A lone histidine sits in a loop of the surface we are looking at, with exposed backbone on either side of it and helices flanking the loop. That surface belongs to our target, a bacterial protein annotated as Pathogenicity locus, and the binder is a nanobody. Every structure and binding outcome here is a computational estimate, and none has been measured.

Here is the target: MKSDLLSIPGIGRTFVKDFARIGIHSISDLVGQDPSALYQSLCEVNAAEAHATSKNYLYVFRMAVYYANGGRDSTKLKWHVWKD

And here is the starting nanobody: EVQLVESGGGLVQPGGSLRLSCAASGFDFSGFYMSWVRQAPGKGLEWVATINGGGSRIYYVDSVKGRFTISRDNAKKSLYLQMNSLRAEDTAVYYCARIMGSGITEDALKYISHRGQGTLVTVSS

Predicted structure:
């Protein structure tokens, strides 16, 4: 079965794998999540493998949580608009 | 350094009450799902309860529903478990855990990122 996370605009198979590494398996798992905590978790998992994590992941997590909470504004479904 | 320090365990008679506390430091406490997990003597870990960062999503294992209340105070970076109507089967070491993901059932156990050293609760007549 395909992950419903792929339904989020801009979320591909690489992101679905990264989500699974931090315990996110579906859109419903994103409801109530803090994007900064998701980012910190991924940073810790990647650091244990001697990998850095791009800040772009934080911006994607912000967009993904917005979508999971019911957000459907097409101008907000682009990760780069979630930059600080 | 992430630290989680549990307190409030002790010996209590069946039907009694205890309040567990967990002091958190070294991370942005308010953003993380937190759980209580427990380990009875000679048994594996069991998930007890989970609360999200904002406190708006709360989950319990069926055996404690109506008796236990998980809560948090983000200003004090503290997690709590109010345990009422205690039973002998609640006897366990209770651990405060920071988790990744939504943290319910077996997923909570798989995705514990940090756990304290625990506090012992003994329910005995």
């Amino acid at each position: 079965m395909k992950s419903d996370l792929l339904s989020i605009p801009g979320i591909g198979r690489t992101f679905v794998k990264d989500f699974a590494r931090i315990g996110i398996h579906s859109i419903s798992d994103l409801v109530g999540q803090d994007p900064s905590a998701l980012y910190q978790s991924l940073c810790e998992v990647n650091a244990a493998e001697a990998h850095a994590t791009s800040k772009n992941y934080l911006y994607v997590f912000r967009m993904a949580v917005y979508y999971a909470n019911g957000g459907r504004d097409s101008t907000k479904l682009k990760w780069h608009v979630w930059k600080d | 350094e992430v630290q989680l320090v549990e307190s409030g365990g002790g010996l209590v008679q069946p039907g009694g009450s205890l309040r567990l506390s967990c002091a958190a430091s070294g991370f942005d406490f308010s953003g993380f799902y937190m759980s209580w997990v427990r380990q009875a003597p000679g048994k594996g870990l069991e998930w007890v309860a989970t609360i999200n960062g904002g406190g708006s999503r709360i989950y319990y294992v069926d055996s404690v529903k109506g008796r236990f209340t998980i809560s948090r105070d983000n200003a004090k970076k503290s997690l709590y478990l109010q345990m009422n109507s205690l039973r002998a089967e609640d006897t366990a070491v209770y651990y405060c855990a920071r988790i990744m993901g939504s943290g319910i059932t077996e997923d909570a156990l798989k995705y514990i990122s940090h756990r304290g050293q625990g506090t012992l609760v003994t329910v005995s007549s």

Residues are numbered sequentially along each chain, not by an antibody scheme. In the starting model, the binder's CDR3 lies against that histidine, H25, and its neighbours, while CDR1 meets the target between V31 and Q40. Each design is compared with the best so far, which we call the parent.

We begin in CDR1 with Y33G, which is predicted to impair binding severely. The binder's tyrosine hydrogen-bonds to the backbone of target V31 and rests against target Q33. Glycine has no side chain to do either job, and it may also loosen the loop.

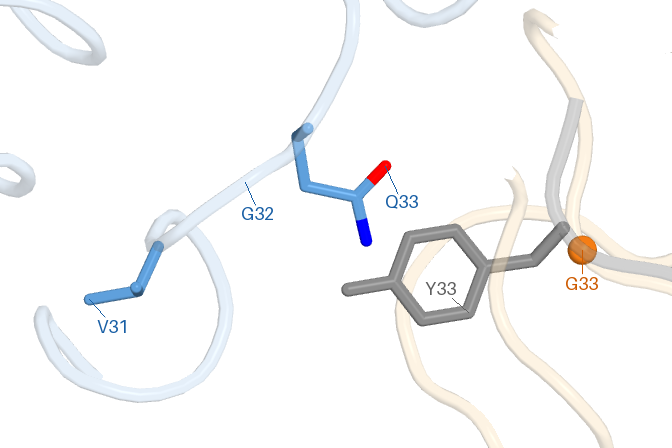
Y33G beside target V31, G32 and Q33, with the old side chain in gray, the new one in orange and target residues in blue. The close-ups each come from a single predicted structure, whose polar contacts are dashed; the text goes by what most predictions agree on, which may be fewer bonds.

Next, G101M and S102V go into CDR3 together, and they are expected to hurt a great deal. In the parent, the backbone of G101 hydrogen-bonds to target Q33 and the backbone of target I22, while S102 bonds to target D29. The variant has no reliably modelled complex. Methionine may crowd this close approach, and valine lacks serine's hydroxyl, but we cannot separate their effects.

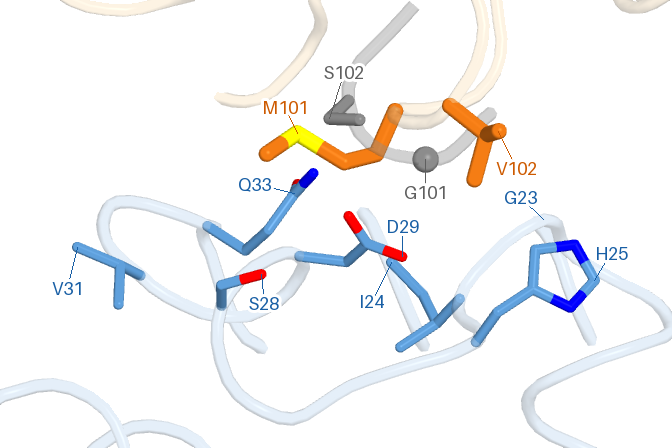
G101M and S102V with target residues including G23, H25, D29 and Q33.

Y33W is predicted to be harmless, though no gain, so the parent stays. Tryptophan gives up the bond to target V31 and only grazes target Q33. Meanwhile, binder S102 trades its bond to target D29 for bonds to that residue's backbone and to target Q33, which may offset the loss.

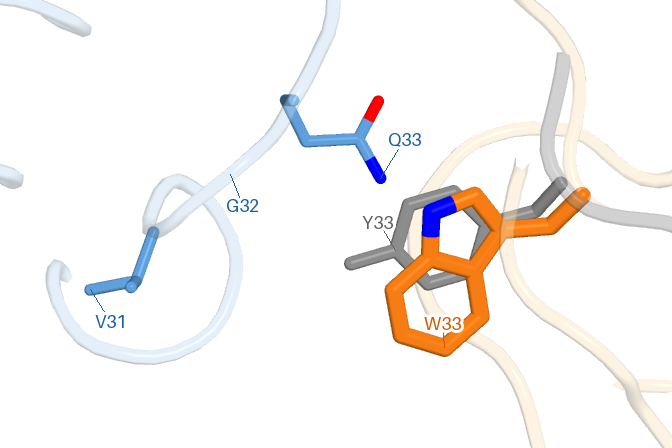
Y33W beside target V31, G32 and Q33.

Further along CDR3, T105G is predicted to improve binding. Neither threonine nor glycine keeps a steady hold on the target, so direct contacts do not explain it. Perhaps glycine lets the loop bend more comfortably. We carry T105G forward.

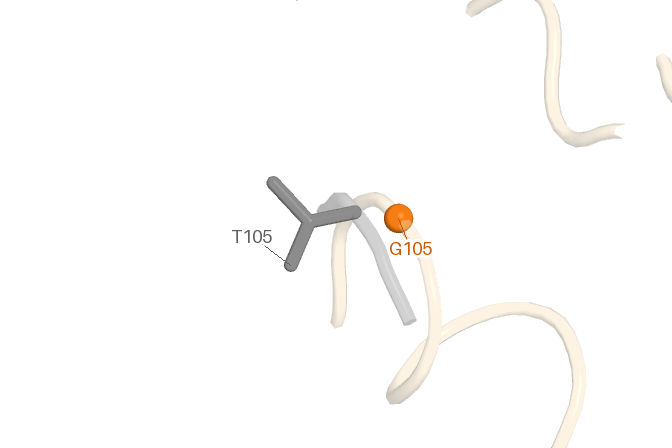
T105G, with no target residue near enough to be drawn.

On this parent, Y111L is expected to hurt. The CDR3 tyrosine lies across target I22, G23 and H25 and hydrogen-bonds to the backbone of A20. Leucine, shorter and without a hydroxyl, reaches only G23. The losses spread, too: binder Y33 and R57 give up their contacts with target V31, and S102 loses a bond to target D29.

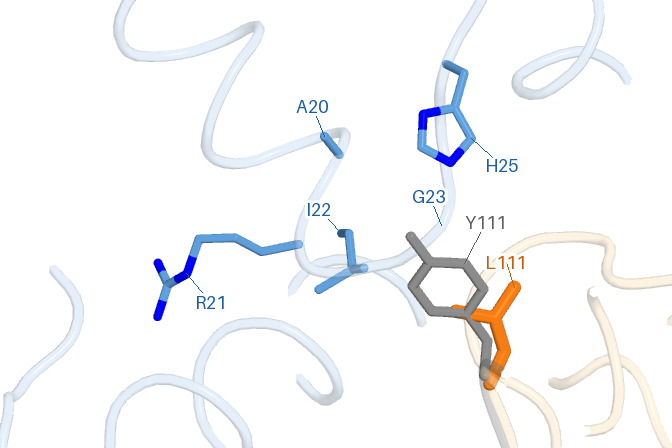
Y111L with target A20, R21, I22, G23 and H25.

Back in CDR1, the change Y33Q is predicted to be harmful. Glutamine can form hydrogen bonds, yet it misses the backbone of target V31 and merely brushes target Q33. Binder M100 also slips off target V45, and S102 loses a bond to target D29. Taken with glycine and tryptophan, this suggests that the position prefers an aromatic ring.

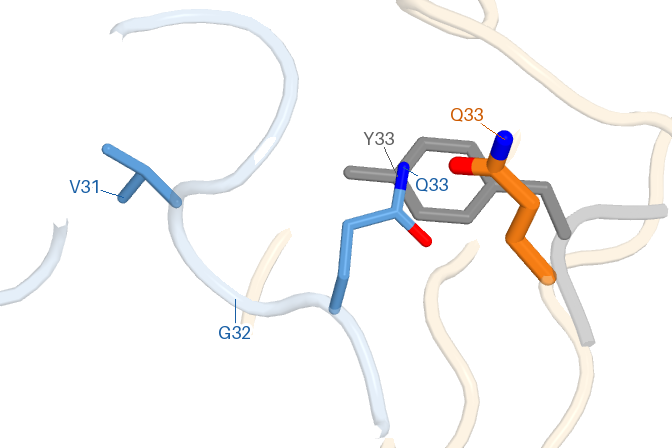
Y33Q near target V31, G32 and Q33.

Now we pair G101E with S102N, and the design is predicted to impair binding greatly. The parent's bonds from these positions to target I22, Q33 and D29 give way to an uncertain arrangement. Both side chains grow, and the glutamate would bring negative charge near target D29, so crowding and repulsion are both plausible.

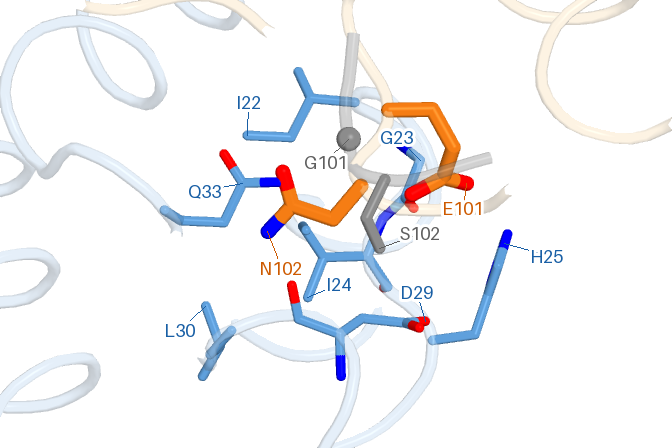
G101E and S102N laid onto the parent's pose, with target residues including I22, H25, D29 and Q33.

F32Y adds just a hydroxyl in CDR1, and it is expected to hurt. Phenylalanine sits against A37 and Q40 on a target helix, whereas tyrosine keeps only A37. The polar tip probably shifts the ring from its seat.

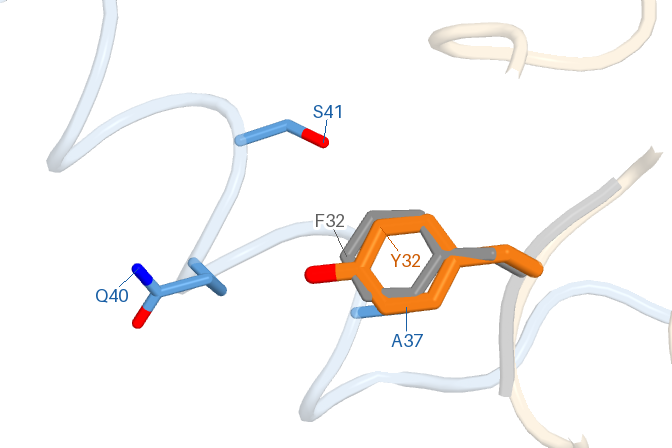
F32Y against target A37, Q40 and S41.

Moving to CDR2, we have G53N, which is predicted to be helpful. Glycine makes no lasting contact, but asparagine hydrogen-bonds to the backbone of target G32, and a short amide is a natural partner for exposed loop backbone. That apparently outweighs the loss of contacts from binder Y33 and R57 to target V31. The parent now carries G53N and T105G.

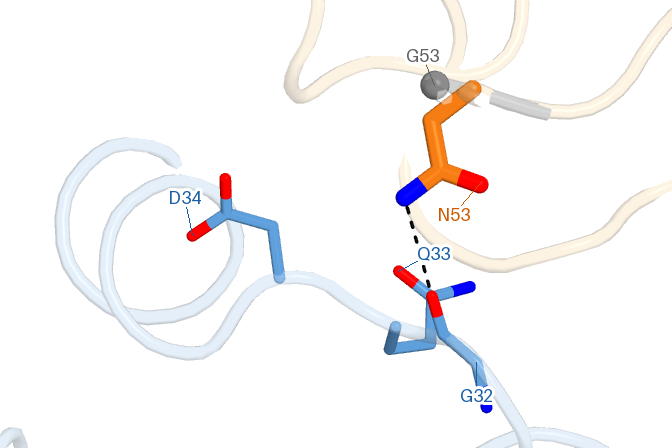
G53N beside target G32, Q33 and D34.

Combining F32W with Y111S is predicted to be very harmful. In the parent, F32 rests on target A37 and Q40, and Y111 covers target I22, G23 and H25 while bonding to H25 and the A20 backbone. The variant cannot be placed with confidence. One ring grows and the other disappears, and either could be responsible.

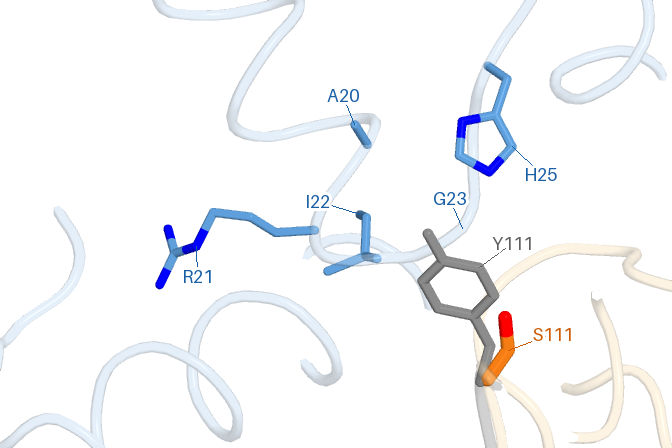
Y111S laid onto the parent's pose, with target A20, R21, I22, G23 and H25.

Another pair, N53T and S102Y, is expected to hurt badly. The original residues bond to the backbone of target G32 and to target D29, respectively, and no dependable complex emerges once they are replaced. Threonine may be too short and tyrosine too bulky, though this design tests neither alone.

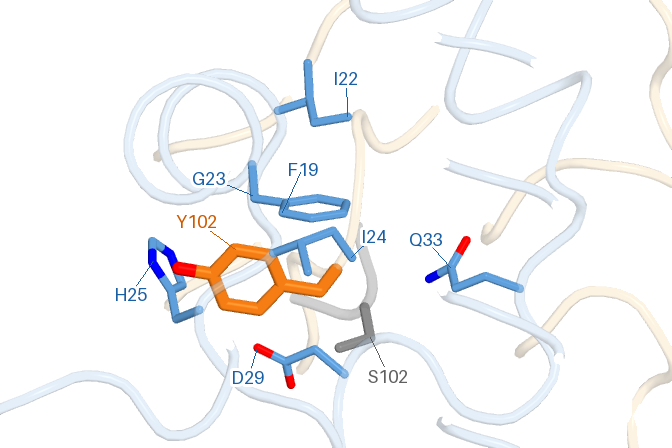
S102Y laid onto the parent's pose, with target residues including I22, H25, D29 and Q33.

N53M, by itself, is predicted to impair binding sharply. Methionine cannot reproduce the amide's bond to the backbone of target G32, and the binder's placement becomes uncertain. Glycine lacks that bond too and still gives a defined interface, so the longer, greasy chain probably adds a penalty of its own.

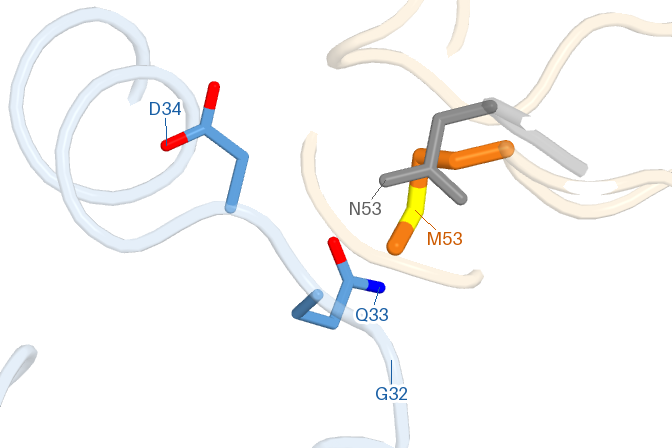
N53M with target G32, Q33 and D34.

We return to CDR3 for G101F, a change predicted to be highly harmful. Glycine brings its backbone close enough to bond with target I22 and Q33, while phenylalanine leaves no trustworthy pose. Because S102 is untouched, we can assign this loss to position 101, where there seems to be little room for a side chain.

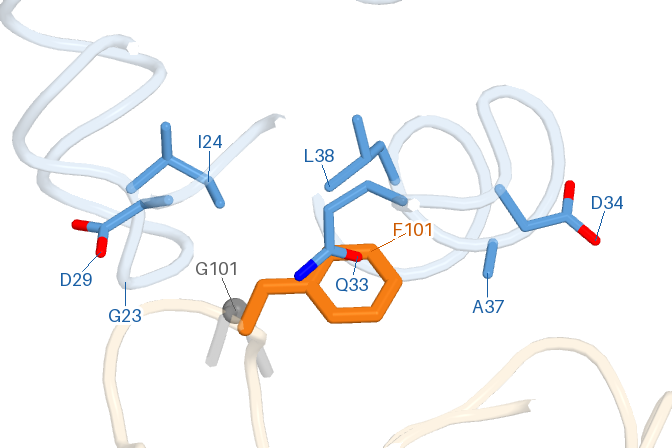
G101F laid onto the parent's pose, with target residues including I24, D29, Q33 and L38.

Y111Q is expected to hurt severely. The tyrosine's spread of contacts, from target A20 to H25, is replaced by no convincing arrangement. Glutamine offers polarity without a ring, and leucine offers only nonpolar bulk, so this patch appears to want a flat face and a hydrogen-bonding tip together.

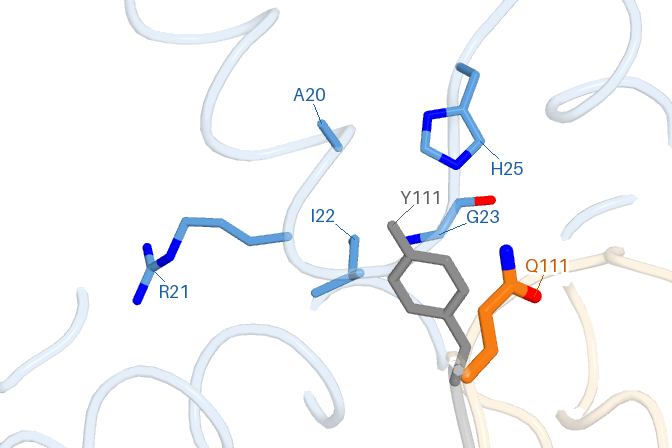
Y111Q laid onto the parent's pose, beside target A20, R21, I22, G23 and H25.

At the base of CDR3, R98K is predicted to impair binding by a wide margin. Arginine forms a salt bridge with target E44, and with lysine the modelled complex is unreliable. Charge alone therefore looks insufficient. Arginine's reach and its forked hydrogen-bonding group may be what matter.

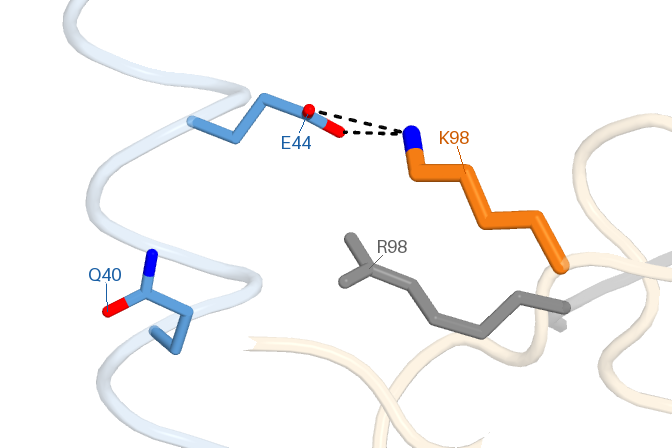
R98K near target Q40 and E44.

Then comes F32R, predicted to be strongly harmful. A ring that fits against target A37 and Q40 becomes a flexible, charged chain, and no clear pose results. The small nonpolar surface of an alanine is probably a poor home for that charge.

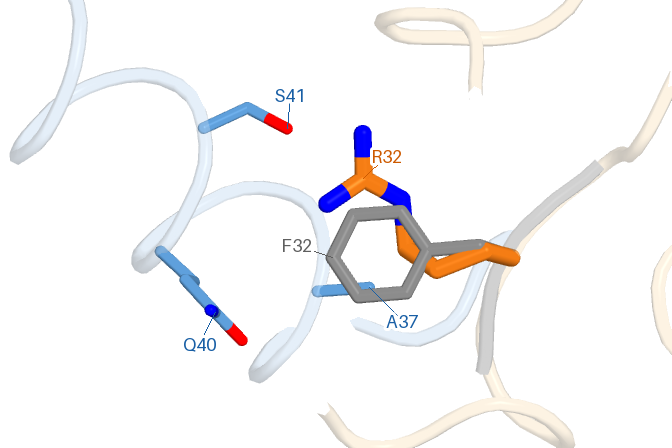
F32R laid onto the parent's pose, with target A37, Q40 and S41.

Nearby in CDR1, F27H is expected to hurt. Both residues only skim target Q40, so the contacts offer no explanation. The phenylalanine may help support the binder's own loop.

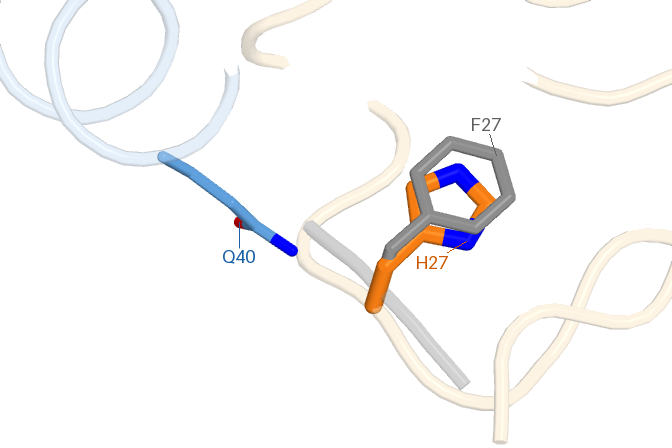
F27H beside target Q40.

Together, Y33W and G103A are expected to help, and both are kept. Tryptophan touches target Q33 more lightly than tyrosine does, and alanine just reaches target G23, where glycine has no steady contact. The larger shift is at binder S102. It gives up its earlier bond to target D29, settles against that residue, and bonds to the backbones of both D29 and G23. Binder Y111, meanwhile, stops packing against target H25. The closer backbone pairing may explain the gain. Y33W alone is neutral on an earlier parent, but G103A is never tested alone, so the credit belongs to the pair.

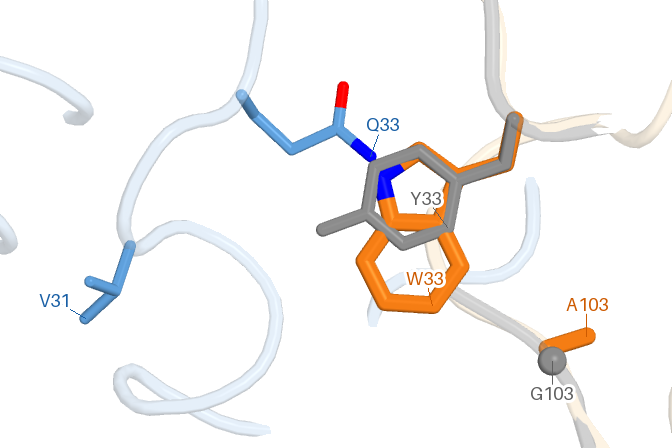
Y33W and G103A, with target V31 and Q33.

That makes the design with Y33W, G53N, G103A and T105G the best overall, with a confidently modelled interface and predicted binding far better than the start's.

Here is its sequence: EVQLVESGGGLVQPGGSLRLSCAASGFDFSGFWMSWVRQAPGKGLEWVATINNGGSRIYYVDSVKGRFTISRDNAKKSLYLQMNSLRAEDTAVYYCARIMGSAIGEDALKYISHRGQGTLVTVSS

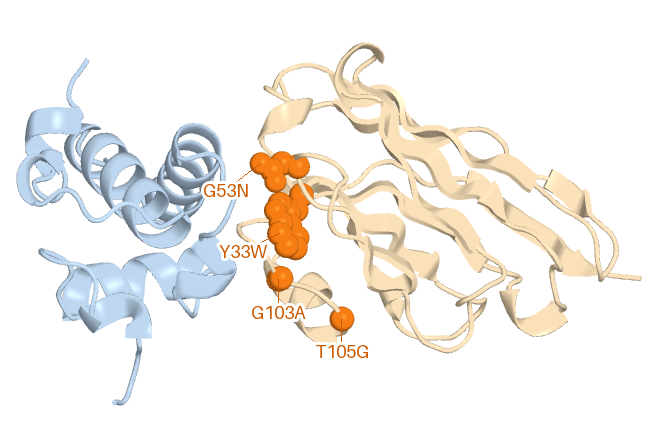
The whole final complex, with the target in pale blue, the binder in pale orange and side chains that differ from the start as orange spheres.

So what does this target want? The predictions favor a CDR3 that lies backbone to backbone against target I22 and G23, with glycine at binder position 101 and a small, polar serine at 102 beside target D29 and Q33. Around that core, they favor tyrosine at 111 for the patch by target H25 and arginine at 98 for target E44. Binder M100 covers target I22, S41 and V45, although no design tests an alternative. In the binder's other loops, they favor phenylalanine at 32 against the helix, asparagine at 53 for the backbone of target G32, and an aromatic ring at 33.

Positions with little direct contact count as well, with phenylalanine favored at binder 27, glycine at 105, and alanine at 103 in company with W33. One possible liability remains untested, since binder D28 lies near the like-charged target D34. The predictions advise against bulk at 101 and 102, a long nonpolar chain at 53, added polarity at 32, and losing the ring at 33 or 111. Even swaps as mild as R98K and F32Y are expected to hurt, so look at a side chain's reach and shape before you call a change conservative.